Interviewer: The target is a WXG100 family type VII secretion target from Xylanimonas, possibly one domain of it: MSGKLGMNVGDVRKLGKSLKADADELDRVVRDITRTLNKTYWEGKDAQRFRNEWQGAHTKALKQVASALDTAGETARTNAEQQDQASN

The starting binder is a nanobody, numbered sequentially along its chain: EVQLAESGGGLVEPGGSLRLSCAASGRTAGIRYMGWGRQAPGKQRELVATINHYGSTDYVDSVKGRFTISRDNAKNTVYLQMNSLKPEDTAVYYCNAFYSVGGIQVSESWGQGTQVTVSS

Predicted starting complex, target first:
């Protein structure tokens, strides 16, 4: 990294893209588990409790982590772009 | 809040085609993905197709190869092209948006639905 202080712009761009891709993958995982649960024959009180927990608390938590990853990726992209413009 | 307006449903014969449309309005900048769900009588609503703002799509197996989700240049309208329709596709189709509302907070909106009926 010759001549650049504080960041490698190319690597930070790659980080940003990776974080956003991971966010999309997490969204897909949540959808896949939900589909699997809906196709699974499982009845009774324990099954209903599991479905309620999944559709409520667990799904919400995972979607919030995905949103955090996407936000972090956008922050990395923006910082890399600002540094690139400032260094030129 | 994101508001969603669907159109394009109707009655069609087996093997026919329909194109559904959904326009998003309101706080659309935070949309992570949009999609289409359907609810047949007596069944739970299921999300059958999604598209994110990078254009990446995902489908359930029962519609792969027959349904295509797409979005227009403005990224606030999505379409569902439904080909080779079967009676089993009969359902109310709902537009869906999943979006950020600030920080790590997320929300989901569903439209009012449009009826698709596939019958002879």
């Amino acid at each position: 990294m010759s001549g650049k202080l504080g960041m490698n712009v190319g690597d930070v761009r790659k980080l940003g893209k990776s974080l956003k891709a991971d966010a999309d993958e997490l969204d897909r995982v949540v959808r896949d588990i939900t589909r699997t649960l809906n196709k699974t024959y499982w009845e009774g009180k324990d099954a209903q409790r599991f479905r309620n927990e999944w559709q409520g608390a667990h799904t919400k938590a995972l979607k919030q982590v995905a949103s955090a990853l996407d936000t972090a990726g956008e922050t990395a992209r923006t910082n890399a772009e600002q540094q690139d413009q400032a260094s030129n | 809040e994101v508001q969603l307006a669907e159109s394009g449903g109707g009655l069609v014969e087996p093997g026919g085609s329909l194109r559904l449309s959904c326009a998003a309005s309101g706080r659309t900048a935070g949309i992570r993905y949009m999609g289409w769900g359907r609810q047949a009588p007596g069944k739970q609503r299921e999300l059958v197709a999604t598209i994110n703002h990078y254009g990446s799509t995902d489908y359930v197996d029962s519609v792969k190869g027959r349904f295509t989700i797409s979005r227009d240049n403005a990224k606030n309208t999505v379409y569902l092209q439904m080909n080779s329709l079967k009676p089993e596709d009969t359902a109310v189709y709902y537009c869906n948006a999943f979006y950020s509302v600030g920080g790590i907070q997320v929300s989901e909106s569903w439209g009012q639905g449009t009826q698709v009926t596939v019958s002879s």

How does it sit on the target?

Designer: The prediction gives it no reliable placement. All structures and outcomes here are computed, not measured, and real binding may differ.

Interviewer: What does Phe98→Leu do, in the binder's CDR3 loop?

Designer: It is expected to enhance affinity. The nanobody now settles into a defined pose, with Leu98 against the target's Lys63. A smaller, nonaromatic side chain may fit better beside the lysine's hydrocarbon stem. This becomes the running best.

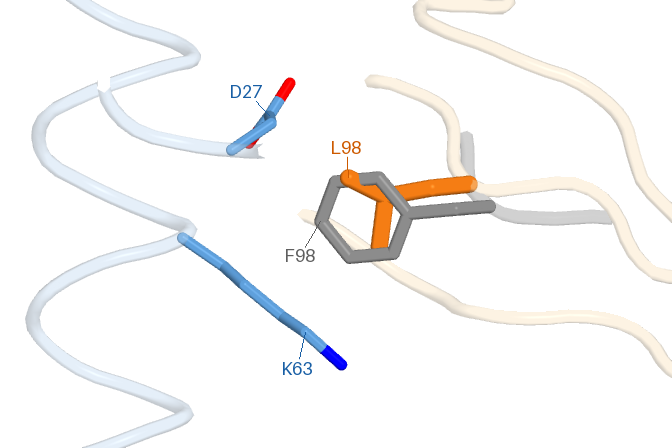
Phe98→Leu near the target's Asp27 and Lys63, with the old side chain gray, the new one orange and target residues blue. Only one of the repeated predictions is pictured each time, with dashes for its possible hydrogen bonds; some don't hold up in repeat predictions, and the text doesn't count them.

Interviewer: And Ala29→Phe, in CDR1?

Designer: Predicted binding is essentially unchanged. Neither side chain makes lasting contact with the target, so the ring seems to have nothing to bind. Ala29 stays.

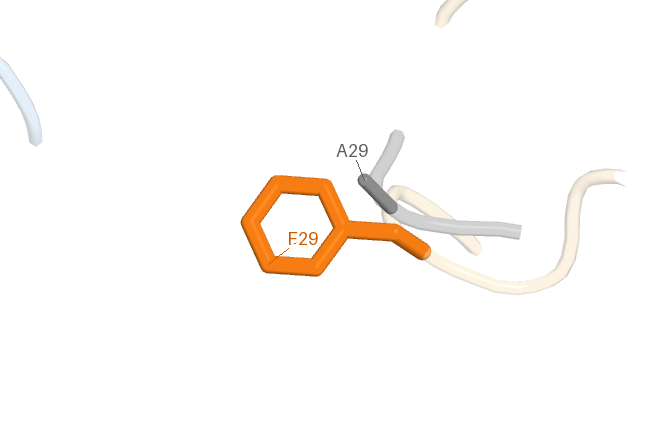
Ala29→Phe, with no target residue near enough to show.

Interviewer: What about Tyr33→Leu, in the same loop?

Designer: Predicted affinity is much lower. Tyr33 rests against the target's Asp27, and with leucine the pose becomes uncertain. The broad ring may offer a surface that leucine cannot match.

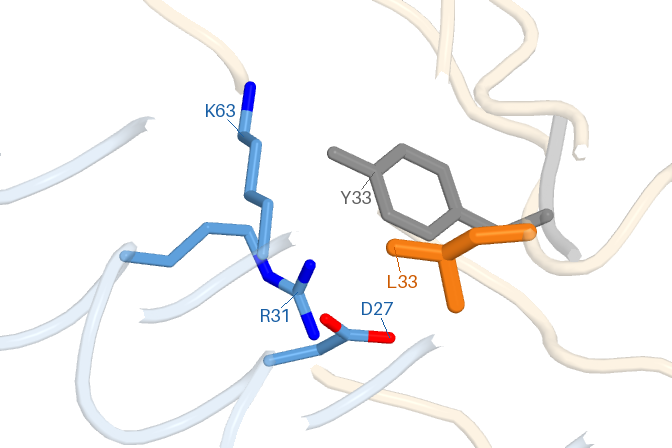
Tyr33→Leu beside the target's Asp27, Arg31 and Lys63.

Interviewer: Next door, how does Arg32→Met fare?

Designer: It is expected to be a far weaker binder. Arg32 forms salt bridges with the target's Asp27 and Asp70, hydrogen-bonds to the backbone of Ala23, and packs against Ala23 and Asp70. Methionine is long but uncharged, which probably explains why no dependable pose remains.

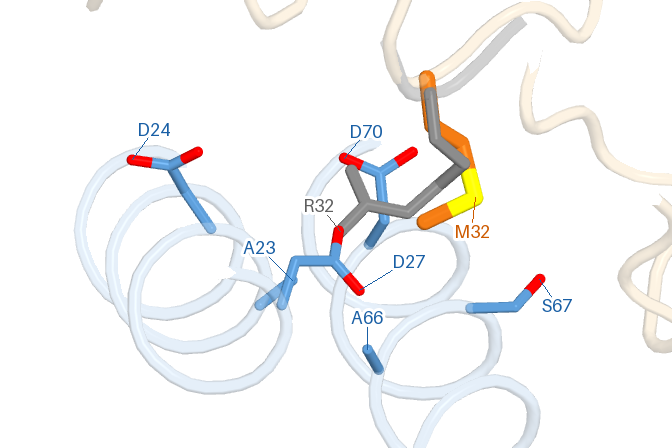
Arg32→Met laid onto the earlier pose, near the target's Ala23, Asp27 and Asp70.

Interviewer: What happens with Tyr33→Trp?

Designer: Predicted affinity stays about level. Tryptophan only grazes the target's Asp27, and the binder's Asp58 is no longer close to the like-charged target Asp32. Given the leucine result, an aromatic ring seems to matter here, though a bigger one adds nothing. Tyr33 is kept.

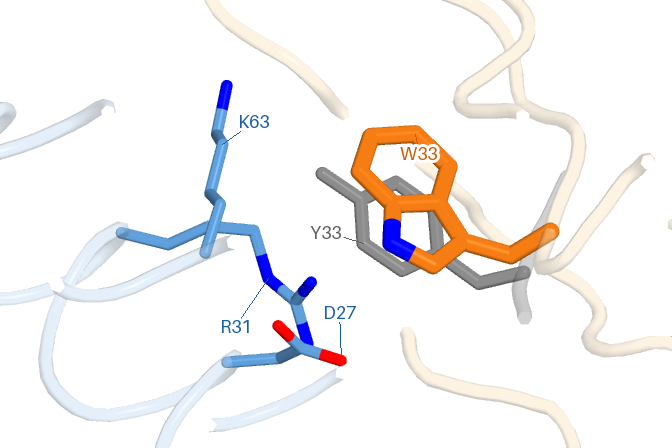
Tyr33→Trp with the target's Asp27, Arg31 and Lys63.

Interviewer: Moving to CDR2, what about Asp58→Thr?

Designer: Predicted binding is sharply reduced. Asp58 makes salt bridges to the target's Arg31 and Arg35, which neutral threonine cannot do, and the placement becomes unreliable. Those attractions apparently outweigh any repulsion from the target's nearby Asp32.

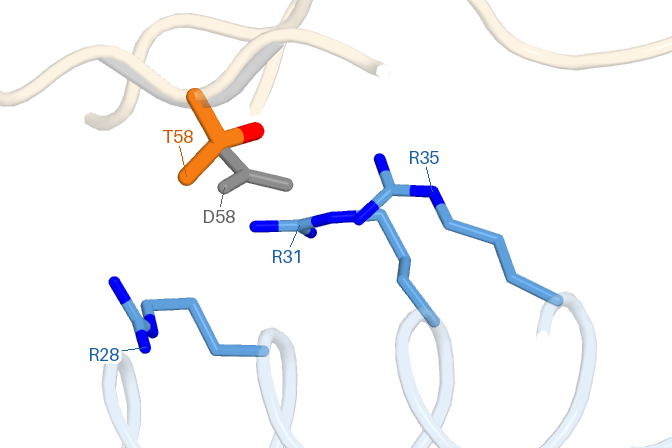
Asp58→Thr laid onto the earlier pose, by the target's Arg28, Arg31 and Arg35.

Interviewer: And Asn52→Ala, also in CDR2?

Designer: Little changes in predicted binding. Asn52 touches and hydrogen-bonds to the target's Asp24, while alanine keeps only the packing. Elsewhere, the binder's Ile104 gains a backbone hydrogen bond to the target's Ser67. The lost bond may be dispensable or compensated for, and Asn52 stays.

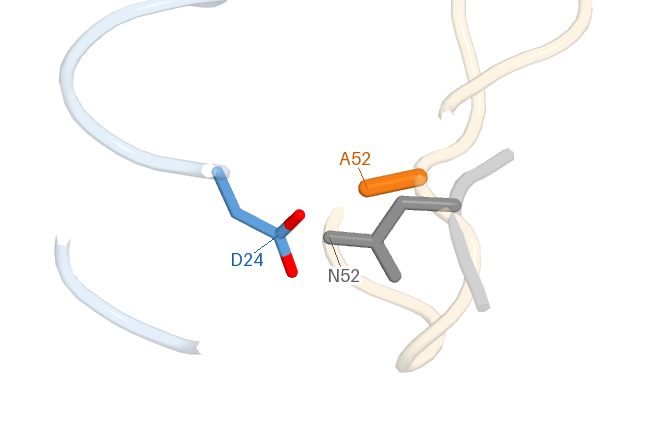
Asn52→Ala next to the target's Asp24.

Interviewer: How does the next round go, with Asp58→Tyr?

Designer: It is expected to reduce affinity greatly. The model cannot place this variant with confidence. A tyrosine ring can stack with arginine, but here it seems a poor replacement for salt bridges to the target's Arg31 and Arg35.

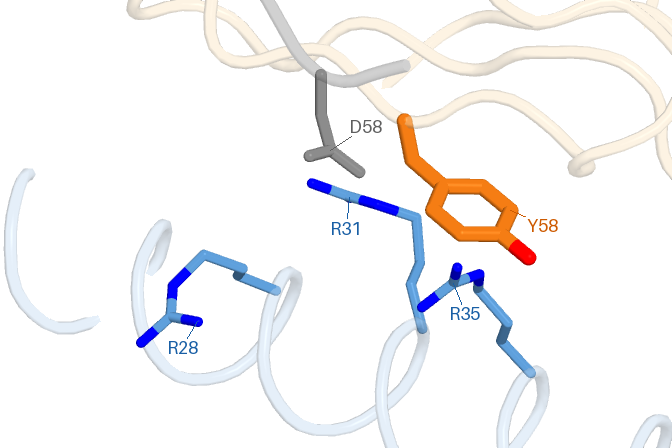
Asp58→Tyr near the target's Arg28, Arg31 and Arg35.

Interviewer: In CDR3, what does Ile104→Val do?

Designer: Predicted binding is about the same. Both side chains lie against the target's Ala68. The binder's Tyr54 gains packing and a hydrogen bond with target Asp70, Val106 loses contact with target Lys63, and Asp58 is no longer near target Asp32. These shifts appear to balance, so Ile104 remains.

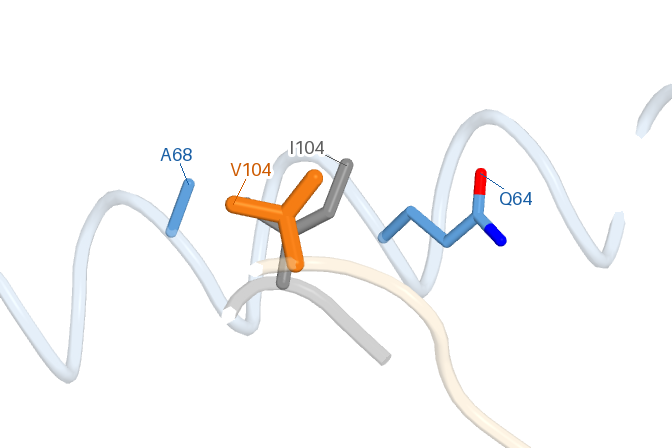
Ile104→Val beside the target's Gln64 and Ala68.

Interviewer: And Ile104→Trp?

Designer: This is expected to be a weaker binder, and its pose is uncertain. The spot by the target's Ala68 accepts isoleucine or valine, so tryptophan may simply be too bulky.

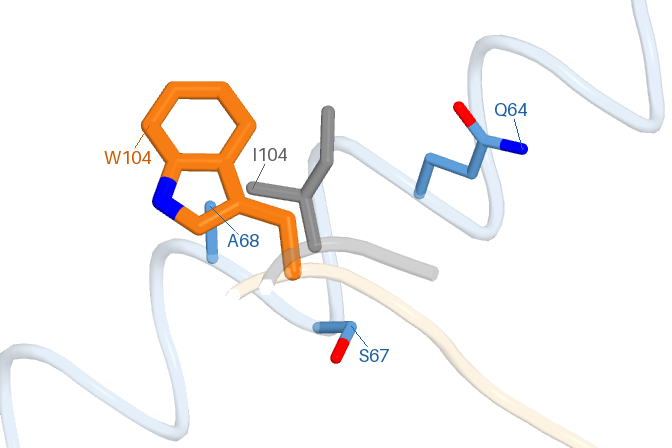
Ile104→Trp with the target's Gln64, Ser67 and Ala68.

Interviewer: Back in CDR1, what about Arg32→Ile?

Designer: Predicted affinity falls a long way, and no clear pose emerges. Isoleucine offers hydrophobic surface but cannot pair with the target's Asp27 and Asp70. As with methionine, packing alone seems insufficient.

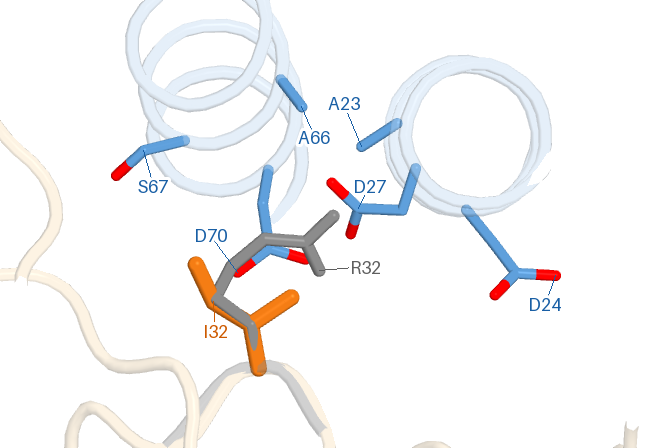
Arg32→Ile laid onto the earlier pose, near the target's Ala23, Asp27 and Asp70.

Interviewer: What comes of Tyr59→His, in CDR2?

Designer: Predicted binding is effectively unchanged. Tyr59 just brushes the target's Arg35, and histidine makes no consistent contact. So marginal a touch probably contributes little, and the running best keeps tyrosine.

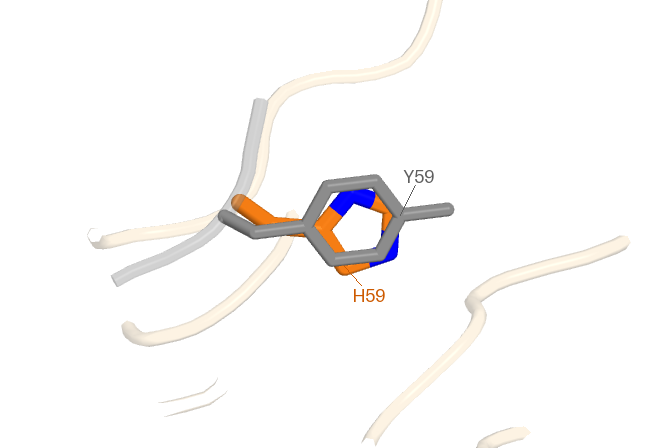
Tyr59→His, with no target residue close enough to draw.

Interviewer: And Ser100→Phe, in CDR3?

Designer: It is expected to reduce affinity severely. Serine makes only slight contact with the target's Ser67, yet phenylalanine leaves the pose unresolved. Losing that contact hardly explains it, so the ring may crowd the interface or disturb the loop.

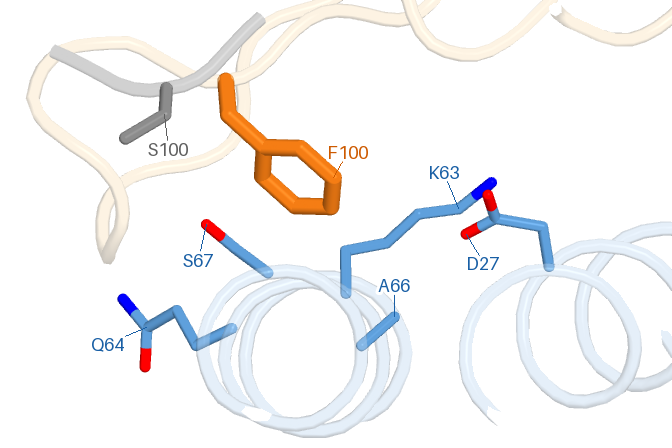
Ser100→Phe near the target's Asp27, Lys63 and Ser67.

Interviewer: How does Asp58→Glu do?

Designer: Predicted affinity is lower, though the drop is smaller than with threonine or tyrosine. The charge survives, but the pose is still doubtful. One extra carbon may put the carboxylate out of position for the target's Arg31 and Arg35.

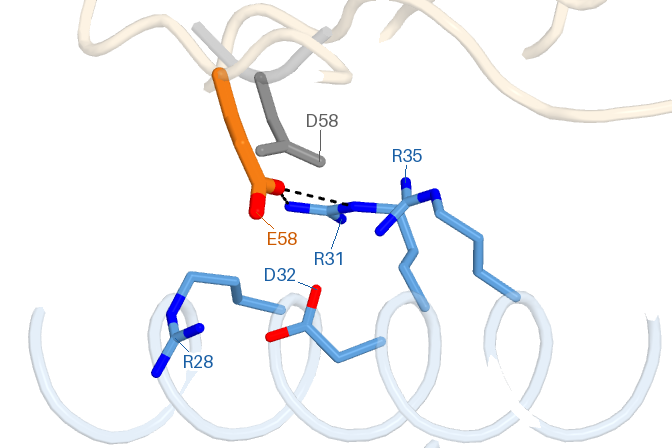
Asp58→Glu among the target's Arg28, Arg31, Asp32 and Arg35.

Interviewer: And Asp58→Asn?

Designer: That is expected to be a much weaker binder, again without a settled placement. Asparagine has nearly aspartate's shape but no charge for the target's two arginines. Alongside glutamate, it suggests that charge matters most here and length matters too.

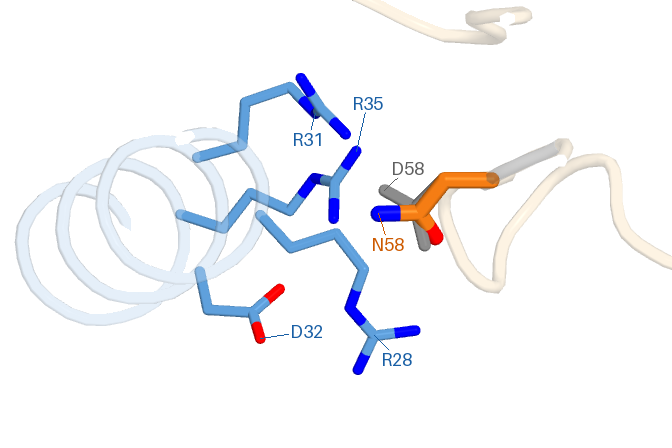
Asp58→Asn laid onto the earlier pose, by the target's Arg31, Asp32 and Arg35.

Interviewer: What does Arg32→Pro do?

Designer: Predicted binding is greatly reduced, with no trustworthy pose. Proline cannot make the salt bridges to the target's Asp27 and Asp70, and its ring may also constrain CDR1.

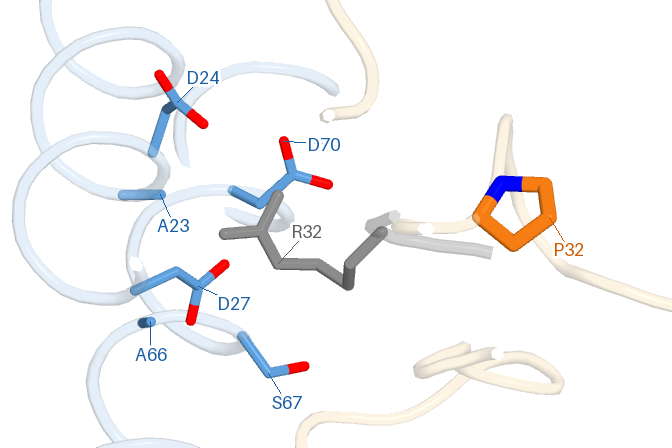
Arg32→Pro laid onto the earlier pose, near the target's Ala23, Asp27 and Asp70.

Interviewer: And Arg32→Gly?

Designer: Predicted affinity is far lower, and the placement is again uncertain. Glycine removes the side chain that engages the target's acidic pair. Long, branched, rigid and flexible replacements all fare poorly, which points to the missing positive charge as their shared problem.

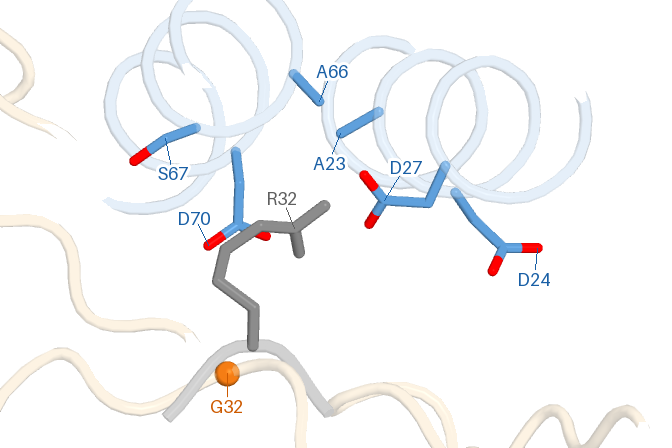
Arg32→Gly with the target's Ala23, Asp27 and Asp70.

Interviewer: In CDR3, what about Gln105→Gly?

Designer: It is expected to enhance affinity greatly. Gln105 hydrogen-bonds to the target's Gln64, whereas Gly105 bonds through its backbone to Ser67. Three other binder residues gain contacts: Arg32 hydrogen-bonds to the backbone of target Lys63, Ser100 hydrogen-bonds to target Asp70, and framework Leu47 packs against target Arg31. Meanwhile, the binder's Tyr54 and Ile104 lose their packing on target Lys20 and Ala68, respectively.

Glycine's small size and flexibility may let the loop lie closer to the helix and reseat the whole nanobody. This variant, which retains Leu98, is the new running best.

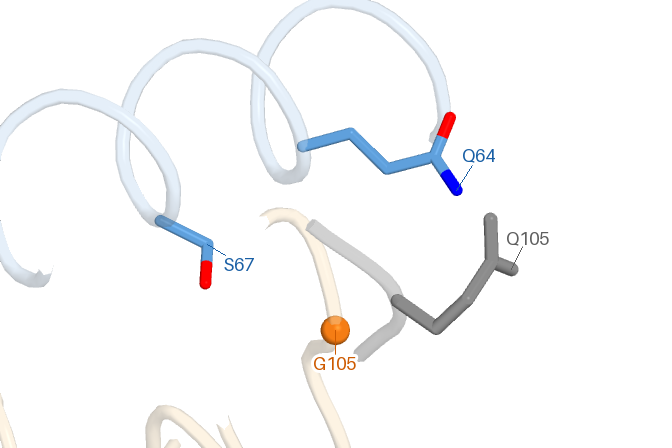
Gln105→Gly beside the target's Gln64 and Ser67.

Interviewer: And its neighbor, Val106→Phe?

Designer: Predicted binding is improved. Valine touches only the target's Lys63, while phenylalanine spans Lys60, Lys63 and Gln64. The long stems of those side chains plausibly form a bed for the ring. The target's Ser67 also gains a hydrogen bond from the binder's Arg32 and loses one with the backbone of Gly103. The substitution is carried forward.

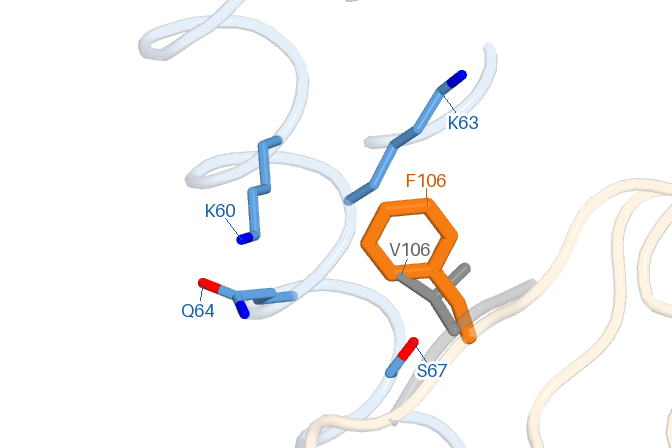
Val106→Phe with the target's Lys60, Lys63, Gln64 and Ser67.

Interviewer: Which design is best overall?

Designer: The one combining Phe98→Leu, Gln105→Gly and Val106→Phe. It has a confidently modelled interface and is expected to be a far stronger binder than the start.

Its sequence is: EVQLAESGGGLVEPGGSLRLSCAASGRTAGIRYMGWGRQAPGKQRELVATINHYGSTDYVDSVKGRFTISRDNAKNTVYLQMNSLKPEDTAVYYCNALYSVGGIGFSESWGQGTQVTVSS

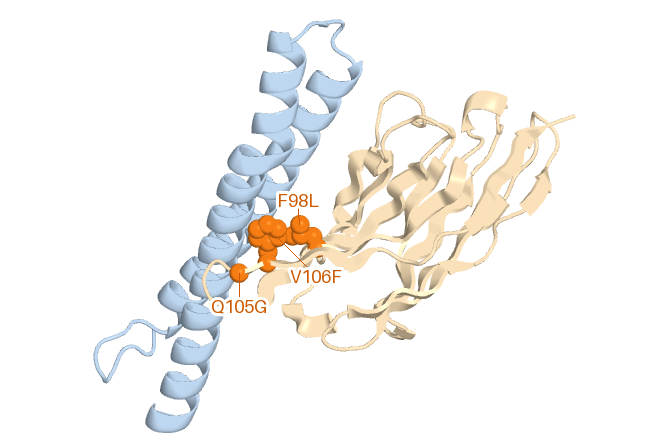
The final complex, with the target pale blue, the binder pale orange and the side chains that differ from the start as orange spheres.

Interviewer: So what does this target want from a binder?

Designer: The predictions favor complementary charges across its helices. The binder's Arg32 forms a salt bridge with target Asp27 and also contacts Lys63, Ala66, Ser67 and Asp70. The binder's Asp58 pairs with target Arg31 and Arg35. An aromatic residue at binder position 33 covers target Asp27 and Arg31.

In CDR3, they favor Leu98 against target Lys63, Phe106 across target Lys60, Lys63 and Gln64, and a medium-sized aliphatic residue at 104, now resting on target Gln64. Small residues suit the close approaches: Ser100 hydrogen-bonds to target Asp70, and the backbones of Gly103 and Gly105 bond to target Thr71 and Ser67.

Further contacts are modelled but untested by substitution. The binder's Leu47 and Thr50 meet target Arg31, Val60 meets target Arg35, and Asp61 and Glu108 form salt bridges with target Lys39 and Lys63.

On the binder, the predictions argue against removing the charge at 32 or 58, lengthening Asp58, replacing the ring at 33 with leucine, or putting bulky aromatics at 100 or 104. Rings are favored where the target offers a surface to lie across, and small side chains where the loop appears to run close to the helix.